Client: A tyrosine lies in a strand almost at the end of my target, a DUF4279 domain-containing protein from Paenibacillus oralis, and my nanobody's CDR3 is modelled against it.

The target sequence is MRCNVEETSIMVAFSVMGLFNPNELTKSLLVTPTGYFRKGEKLNGTHFRKEDGWFLRTKLTASLDINNQLSELLSVLKSKKSELCKFKENNDVSYQFNTAIYIEQKQTPAIYLEADIINFANTIGAEFDFDLYVN

The starting nanobody is QVQLQESGGGLVQAGGSLRLSCAASGISIEFGAMAWYRQTPGKQRERIAIIDSENDTLYVDSVKGRFTISRDDAKNTMYLQMNSLIPEDTAVYYCNLPASIDRQPLSFWGRGTQVTVSS

Structure prediction before any mutation:
């Protein structure tokens, strides 16, 4: 017997926003981003990118623990600490980890930050943002 | 003001196909996820498909292989292609847009469109 149960899903992204060359960041980190864009690029209709951007994200997946996605990103980024610090010193950029949580069937995930991600974010001057969608 | 308008519902025979559209206004869809929900008689509304800004998708098992969610960010519109329809797919289908506005996570809904699948 199969149940049509909707599952809570999670996506985590690391984002760099500001005034910078995304290709320079890719070269400095030796990390291929999920995507990037340039300030002034046309989005749709009358909307344009207000900043340059570079982002690395997880797939949107069924998950009940944000650290499954956070640790995936940290595994790519943890060895790039010095490069990220230097890039921020030389460029007008901000760093952010964004966690988007699409809660279904009242199944709330575990939301906690482990010491290694806290220390990493502090070292590079990154913020955390959490978007919880209860549907 | 954010508005979502579904279209494309109707009556179809089992085995047939329909394409639902959800046109958004008052907000660009390109930065976030969008989802289709349905409400069947006697059940609570359920999410059947979600697509994020990078076109990663998730489906409930009952529609995998038959339904395809897609988006056209230039038209600010999401779609649901529904193939191999069965009477159990009869429901009201709702468009959903979860969006962060001023760091506040909000959820916007369409009014729904009826899909009826006859045997």

Consultant: That is the target's Tyr133, flanked by Asp131 and Asn135. The site also includes Tyr102, Glu104, Arg57, Leu60 and Leu43. I number the nanobody sequentially, without an antibody scheme. Every structure and effect here comes from a prediction model, so real binding may differ.

Client: What does Glu30Leu/Glu54Asp/Arg103Gly do to the nanobody?

Consultant: It is predicted to weaken binding. In CDR1, Leu30 keeps the contact with target Leu43. In CDR2, the shorter Asp54 forms a salt bridge with target Arg57 but gives up Thr34 and Phe55. In CDR3, Gly103 loses arginine's salt bridge to target Glu127. The losses may outweigh the gain, and the starting design remains the current lead.

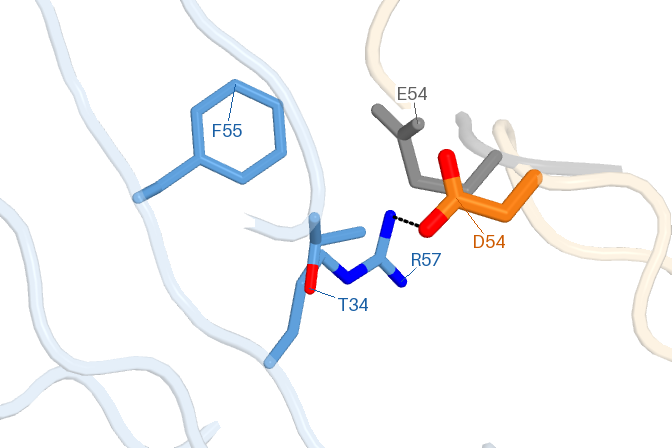
Glu54Asp beside target Thr34, Phe55 and Arg57, with the old side chain gray, the new one orange and target residues blue. Dashes in these pictures mark polar contacts in a single prediction; the text goes by what most predictions agree on, which may be fewer bonds.

Client: And Ala33Tyr/Asp52Tyr/Arg103Tyr?

Consultant: That variant ranks far lower, and the model cannot place it reliably. In the current lead, Ala33 sits against target Tyr102, while Asp52 and Arg103 pair with target Arg57 and Glu127. Tyrosines remove those charges and add bulk, and either could be responsible.

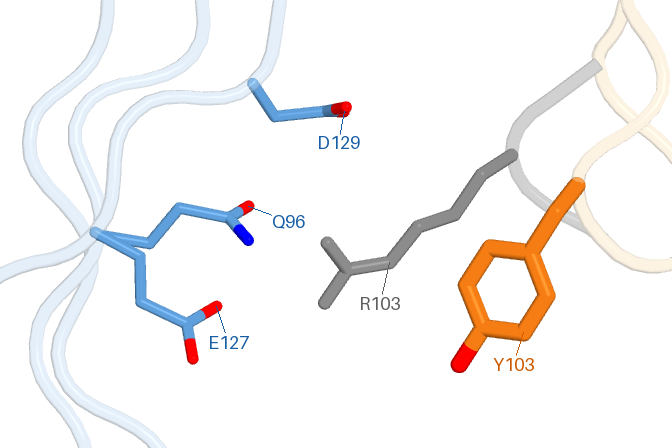
Arg103Tyr, overlaid on the earlier pose, near target Gln96, Glu127 and Asp129.

Client: How about Asp56Gln/Leu58Tyr in CDR2?

Consultant: I expect a weaker binder. Asp56 forms salt bridges with target Arg57 and Lys59, whereas neutral Gln56 only grazes Lys59. Tyr58 trades leucine's packing against target Leu60 and Thr61 for contact with Cys3 and a hydrogen bond to the Leu60 backbone. This basic patch probably prefers an acidic partner, though the two effects cannot be separated.

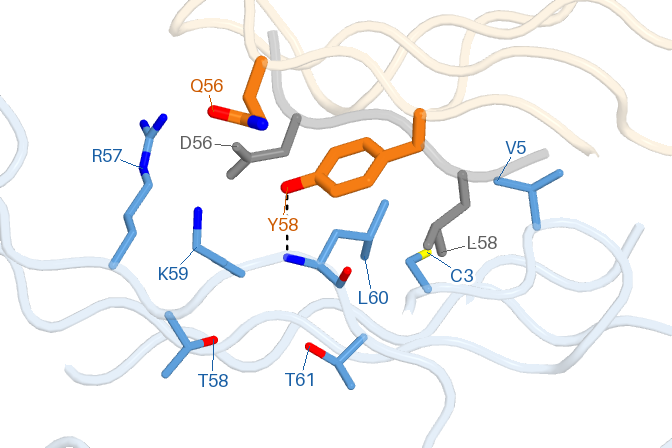
Asp56Gln/Leu58Tyr near target Cys3, Arg57, Lys59, Leu60 and Thr61.

Client: What about Glu30Lys/Glu54Leu/Leu58Val?

Consultant: Predicted binding weakens sharply, and the binding mode becomes uncertain. The original residues touch target Leu43, the Phe55 and Arg57 region, and Leu60 and Thr61, respectively. A shorter valine might fall short of Leu60, but the charge changes are candidates too.

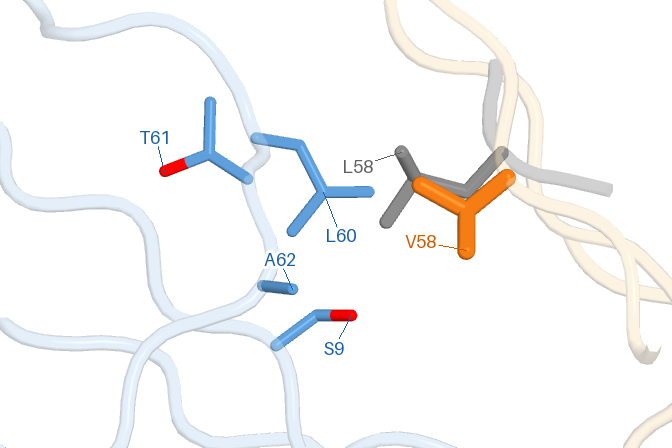
Leu58Val near target Leu60, Thr61 and Ala62.

Client: Suppose I take Leu58Phe/Pro105Asp.

Consultant: It ranks much lower, with no dependable docking. In CDR3, Pro105 rests on target Asp131, Leu132 and Tyr133, so an aspartate there would bring negative charge near Asp131. Phe58 may also fit less well than leucine beside target Leu60.

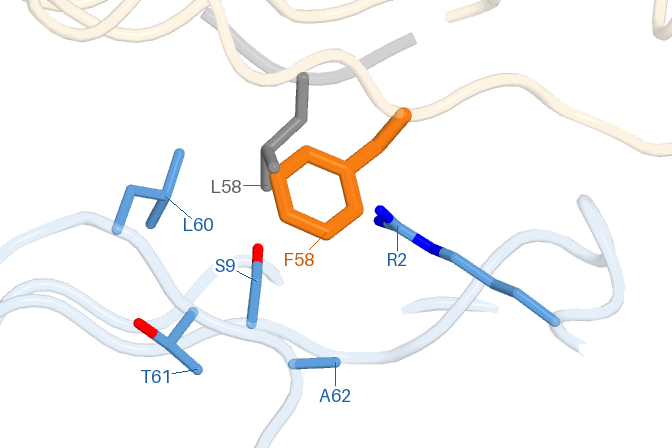
Leu58Phe near target Ser9, Leu60 and Thr61.

Client: How does Ala33Tyr/Ser100Met/Leu106Ile fare?

Consultant: A far weaker binder is expected, and its position is unresolved. Methionine cannot replace the hydrogen bond from the Ser100 side chain to target Asp131, and Leu106 only brushes target Tyr133. Ala33Tyr recurs here, which suggests, without proving, that there is little room beside target Tyr102.

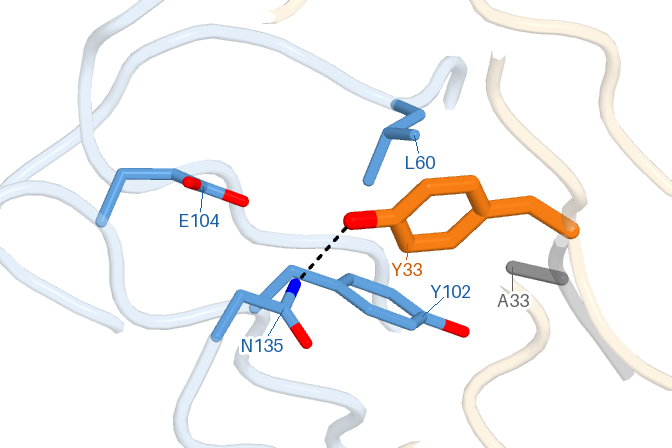
Ala33Tyr near target Leu60, Tyr102 and Glu104.

Client: And Phe31Val/Ser100Pro/Ser107Gly?

Consultant: This is predicted to weaken binding greatly, leaving no trustworthy complex. Valine offers less surface than Phe31 to target Leu43 and Arg49. Proline lacks a backbone NH and could disturb the backbone hydrogen bond between position 100 and target Tyr133. Glycine removes the Ser107 hydroxyl that bonds to target Asn135.

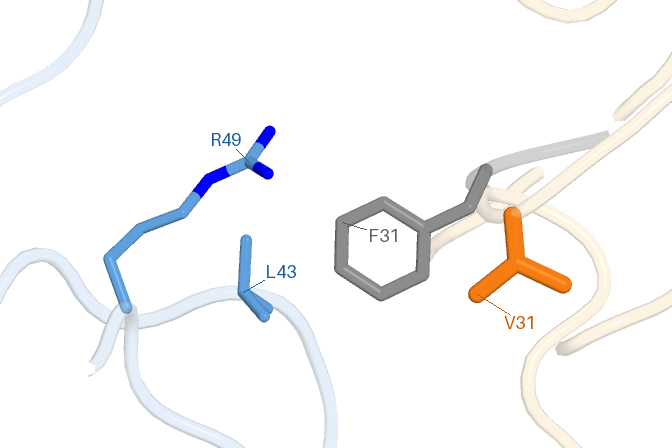
Phe31Val, overlaid on the earlier pose, beside target Leu43 and Arg49.

Client: What happens with Ser28Tyr/Pro105Leu?

Consultant: The variant ranks far below the current lead, and the model is unsure where it sits. Ser28, in CDR1, hardly reaches target Asn44, whereas Pro105 lies directly on the Tyr133 strand. I suspect the loss of proline's compact ring, although a bulky Tyr28 could also interfere.

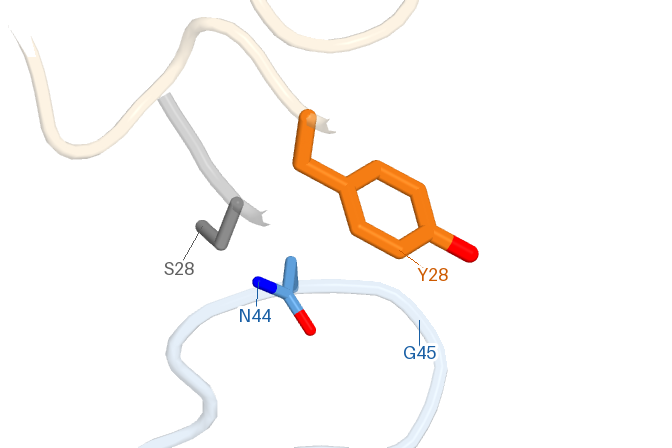
Ser28Tyr near target Asn44 and Gly45.

Client: Then Pro105Ala/Ser107Asp, both in CDR3?

Consultant: Again I expect a much weaker binder, without a reliable geometry. Alanine is small but does not constrain the backbone as proline does, so the loop may loosen over target Tyr133. Asp107 also puts a charge where serine bonds to target Asn135.

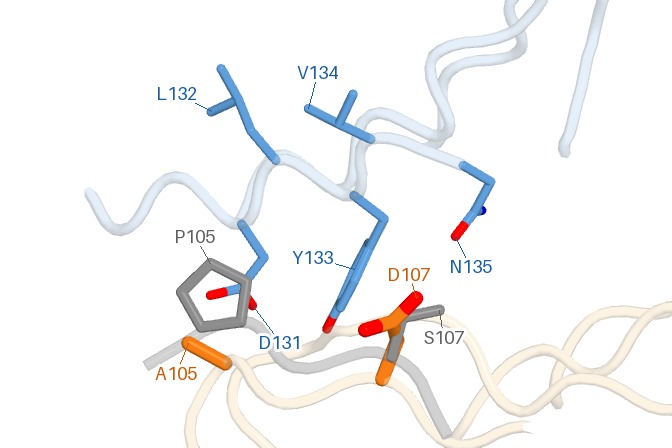
Pro105Ala/Ser107Asp, overlaid on the earlier pose, along target Asp131 to Asn135.

Client: Where does Phe31Ile/Ala99Ser/Leu106Tyr land?

Consultant: It ranks far lower, with its placement in doubt. Ala99 and Leu106 have only glancing contact with target Tyr133, though they may shape CDR3. Isoleucine, like valine earlier, lacks the flat ring that Phe31 lays against target Leu43 and Arg49, a plausible shared cause.

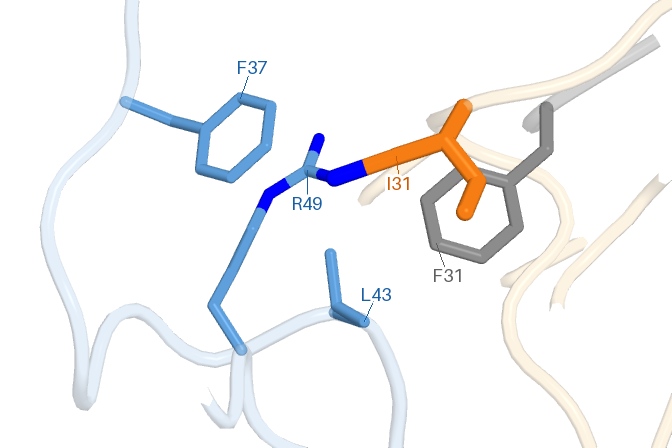
Phe31Ile near target Phe37, Leu43 and Arg49.

Client: What do you make of Ser28Asn/Ile50Met/Pro105Val?

Consultant: Binding is predicted to weaken substantially, and no clear arrangement emerges. Position 28 is peripheral, but Ile50 in CDR2 fits against target Leu60 and Tyr102, where flexible methionine may sit less snugly. Pro105 is replaced as well, so the cause is ambiguous.

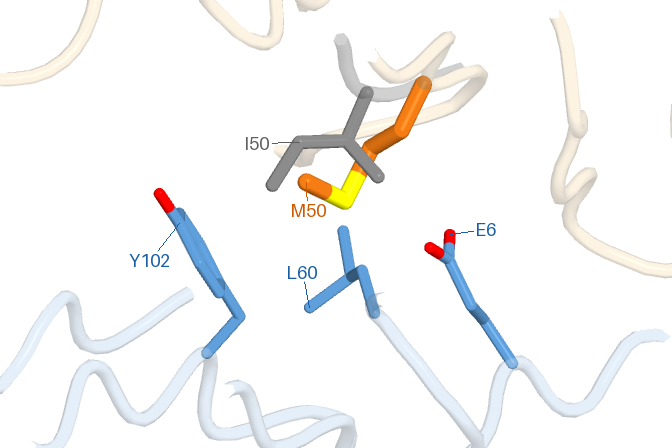
Ile50Met near target Glu6, Leu60 and Tyr102.

Client: And Asp52Arg/Ala99Gly/Leu106Asn?

Consultant: Expect a far weaker binder, which the model cannot dock convincingly. Arg52 puts a positive charge where aspartate pairs with target Arg57, so repulsion is likely. The other substitutions strip nonpolar surface from CDR3 near target Tyr133.

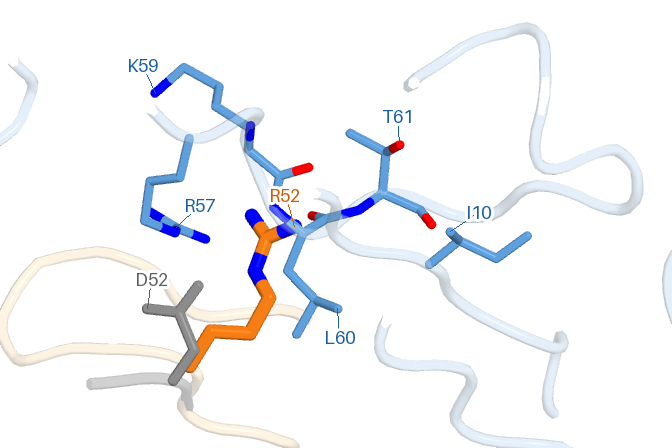
Asp52Arg, overlaid on the earlier pose, near target Arg57, Lys59 and Leu60.

Client: How about Asn96Gly/Arg103Ala?

Consultant: That ranks much lower too, with an unsettled pose. Asn96 only skims target Asn135, but glycine at the base of CDR3 could make the loop floppier. Ala103 cannot form the salt bridge to target Glu127, although that alone need not explain so large a drop.

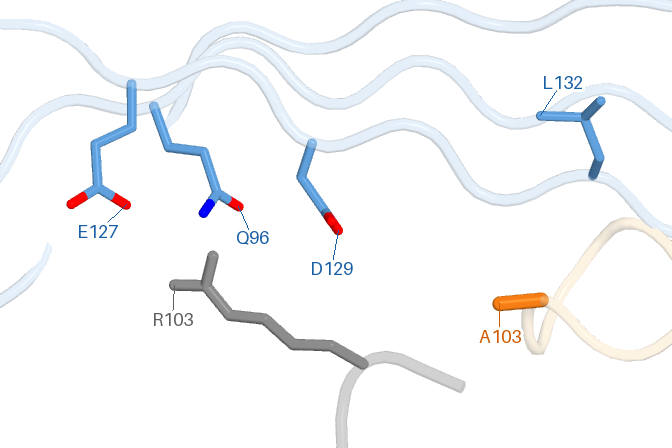
Arg103Ala, overlaid on the earlier pose, near target Glu127, Asp129 and Leu132.

Client: What is predicted for Asp52Trp/Pro105Tyr?

Consultant: It should weaken binding severely, and the modelled complex is unreliable. Large rings replace compact residues that meet target Arg57 and Leu60 on one side and the Tyr133 strand on the other. Crowding and the missing Asp52 charge could both contribute.

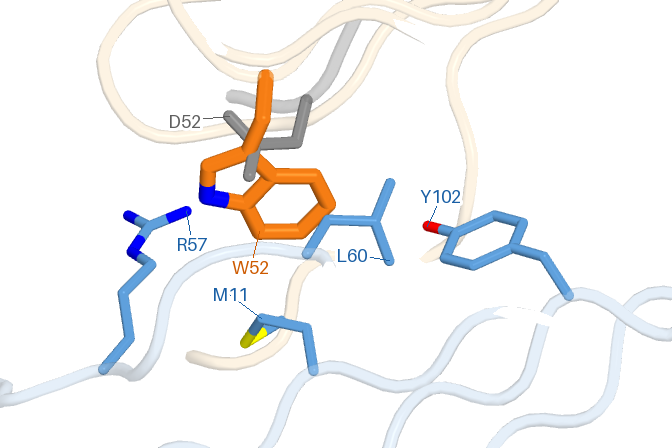
Asp52Trp near target Met11, Arg57, Leu60 and Tyr102.

Client: And Glu30Lys/Pro98Gln?

Consultant: This pair is predicted to strengthen binding and becomes the current lead. In CDR3, Gln98 keeps proline's contacts with target Tyr102 and Tyr133, and its amide adds a hydrogen bond to Asn135. Lys30 touches target Leu43 just as glutamate does. Elsewhere, the nanobody's Asp56 swaps its salt bridge with target Lys59 for a hydrogen bond to the Leu60 backbone. Gln98 looks the likelier contributor, since it adds a polar partner while keeping the packing.

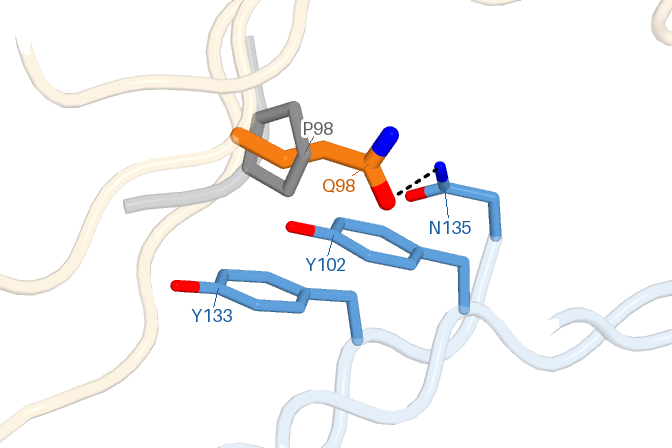
Pro98Gln among target Tyr102, Tyr133 and Asn135.

Client: From there, what does Lys30Glu/Glu54Leu/Arg103Lys do?

Consultant: It ranks about level, so the current lead stays. Glu30 bonds to the backbone of target Asn44. Leu54 keeps target Arg57 but loses Phe55, and Lys103 gives up the salt bridge to target Glu127. Unless the effects cancel, these positions have some latitude and that bridge is dispensable. This also shifts suspicion toward Leu58Val in the earlier Glu30Lys/Glu54Leu/Leu58Val variant.

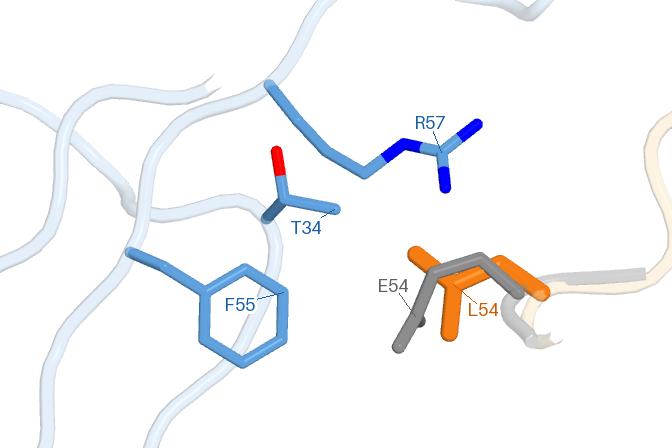
Glu54Leu beside target Thr34, Phe55 and Arg57.

Client: What about Ala99Ile/Ser100Lys/Ser107Val?

Consultant: It is expected to be a stronger binder, and takes over as the current lead. Lys100 retains serine's backbone hydrogen bond to target Tyr133 and adds salt bridges to Asp129 and Asp131, acids well suited to a long, positive side chain. Val107 exchanges a hydrogen bond to target Asn135 for nonpolar contact with Tyr133, while the nanobody's Asn96 now bonds to Asn135. Ile99, like alanine, only grazes Tyr133. The charge pairing is an attractive explanation, but the gain belongs to the whole set.

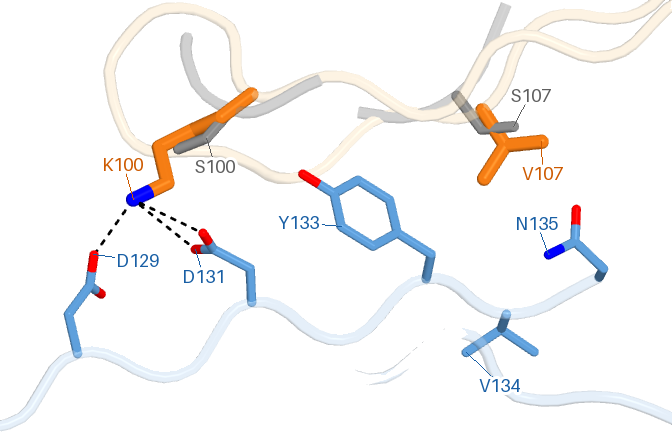
Ser100Lys/Ser107Val near target Asp129, Asp131, Tyr133 and Asn135.

Client: And Lys100Phe/Pro105Leu/Leu106Thr?

Consultant: The variant ranks far lower, with no credible placement. Phenylalanine cannot pair with target Asp129 and Asp131, and leucine removes the proline lying on the same strand. Leu106 has little target contact, so I suspect the other two more.

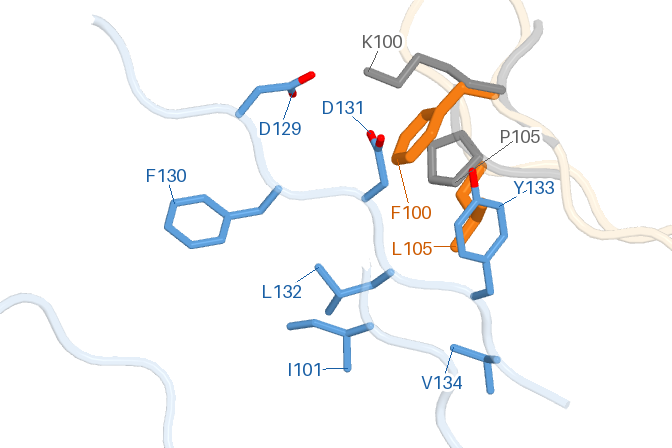
Lys100Phe/Pro105Leu, overlaid on the earlier pose, along target Asp129 to Val134.

Client: Which design comes out best overall?

Consultant: The one carrying Glu30Lys/Pro98Gln/Ala99Ile/Ser100Lys/Ser107Val. It ranks far higher than the start, and its predicted interface is confident.

Its sequence is QVQLQESGGGLVQAGGSLRLSCAASGISIKFGAMAWYRQTPGKQRERIAIIDSENDTLYVDSVKGRFTISRDDAKNTMYLQMNSLIPEDTAVYYCNLQIKIDRQPLVFWGRGTQVTVSS

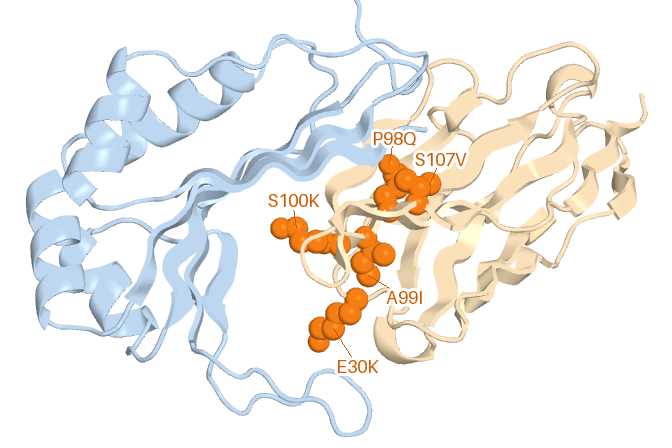
The whole final complex, with the target pale blue, the nanobody pale orange and side chains that differ from the start as orange spheres.

Client: So what does this target want from a binder?

Consultant: The predictions favor a CDR3 fitted closely to the target's last strand. That means positive Lys100 facing Asp129 and Asp131, compact Pro105 and nonpolar Val107 against Tyr133, and the amides of Asn96 and Gln98 bonding to Asn135.

In CDR2, they favor acidic Asp52 and Asp56 opposite target Arg57, with aliphatic Ile50 and Leu58 around target Leu60. In CDR1, they favor aromatic Phe31 against target Leu43 and Arg49, and small Ala33 beside target Tyr102. The framework's Tyr37 and Arg47 bond to target Glu104, and Trp109 rests against target Asn135, though none of those is varied.

The predictions argue against replacing Pro105, putting bulk at 33, putting a ring or positive charge at 52, or swapping Phe31 or Leu58. Positions 30, 54 and 103 appear more forgiving. Because substitutions always come in groups, each preference for a single position is an inference.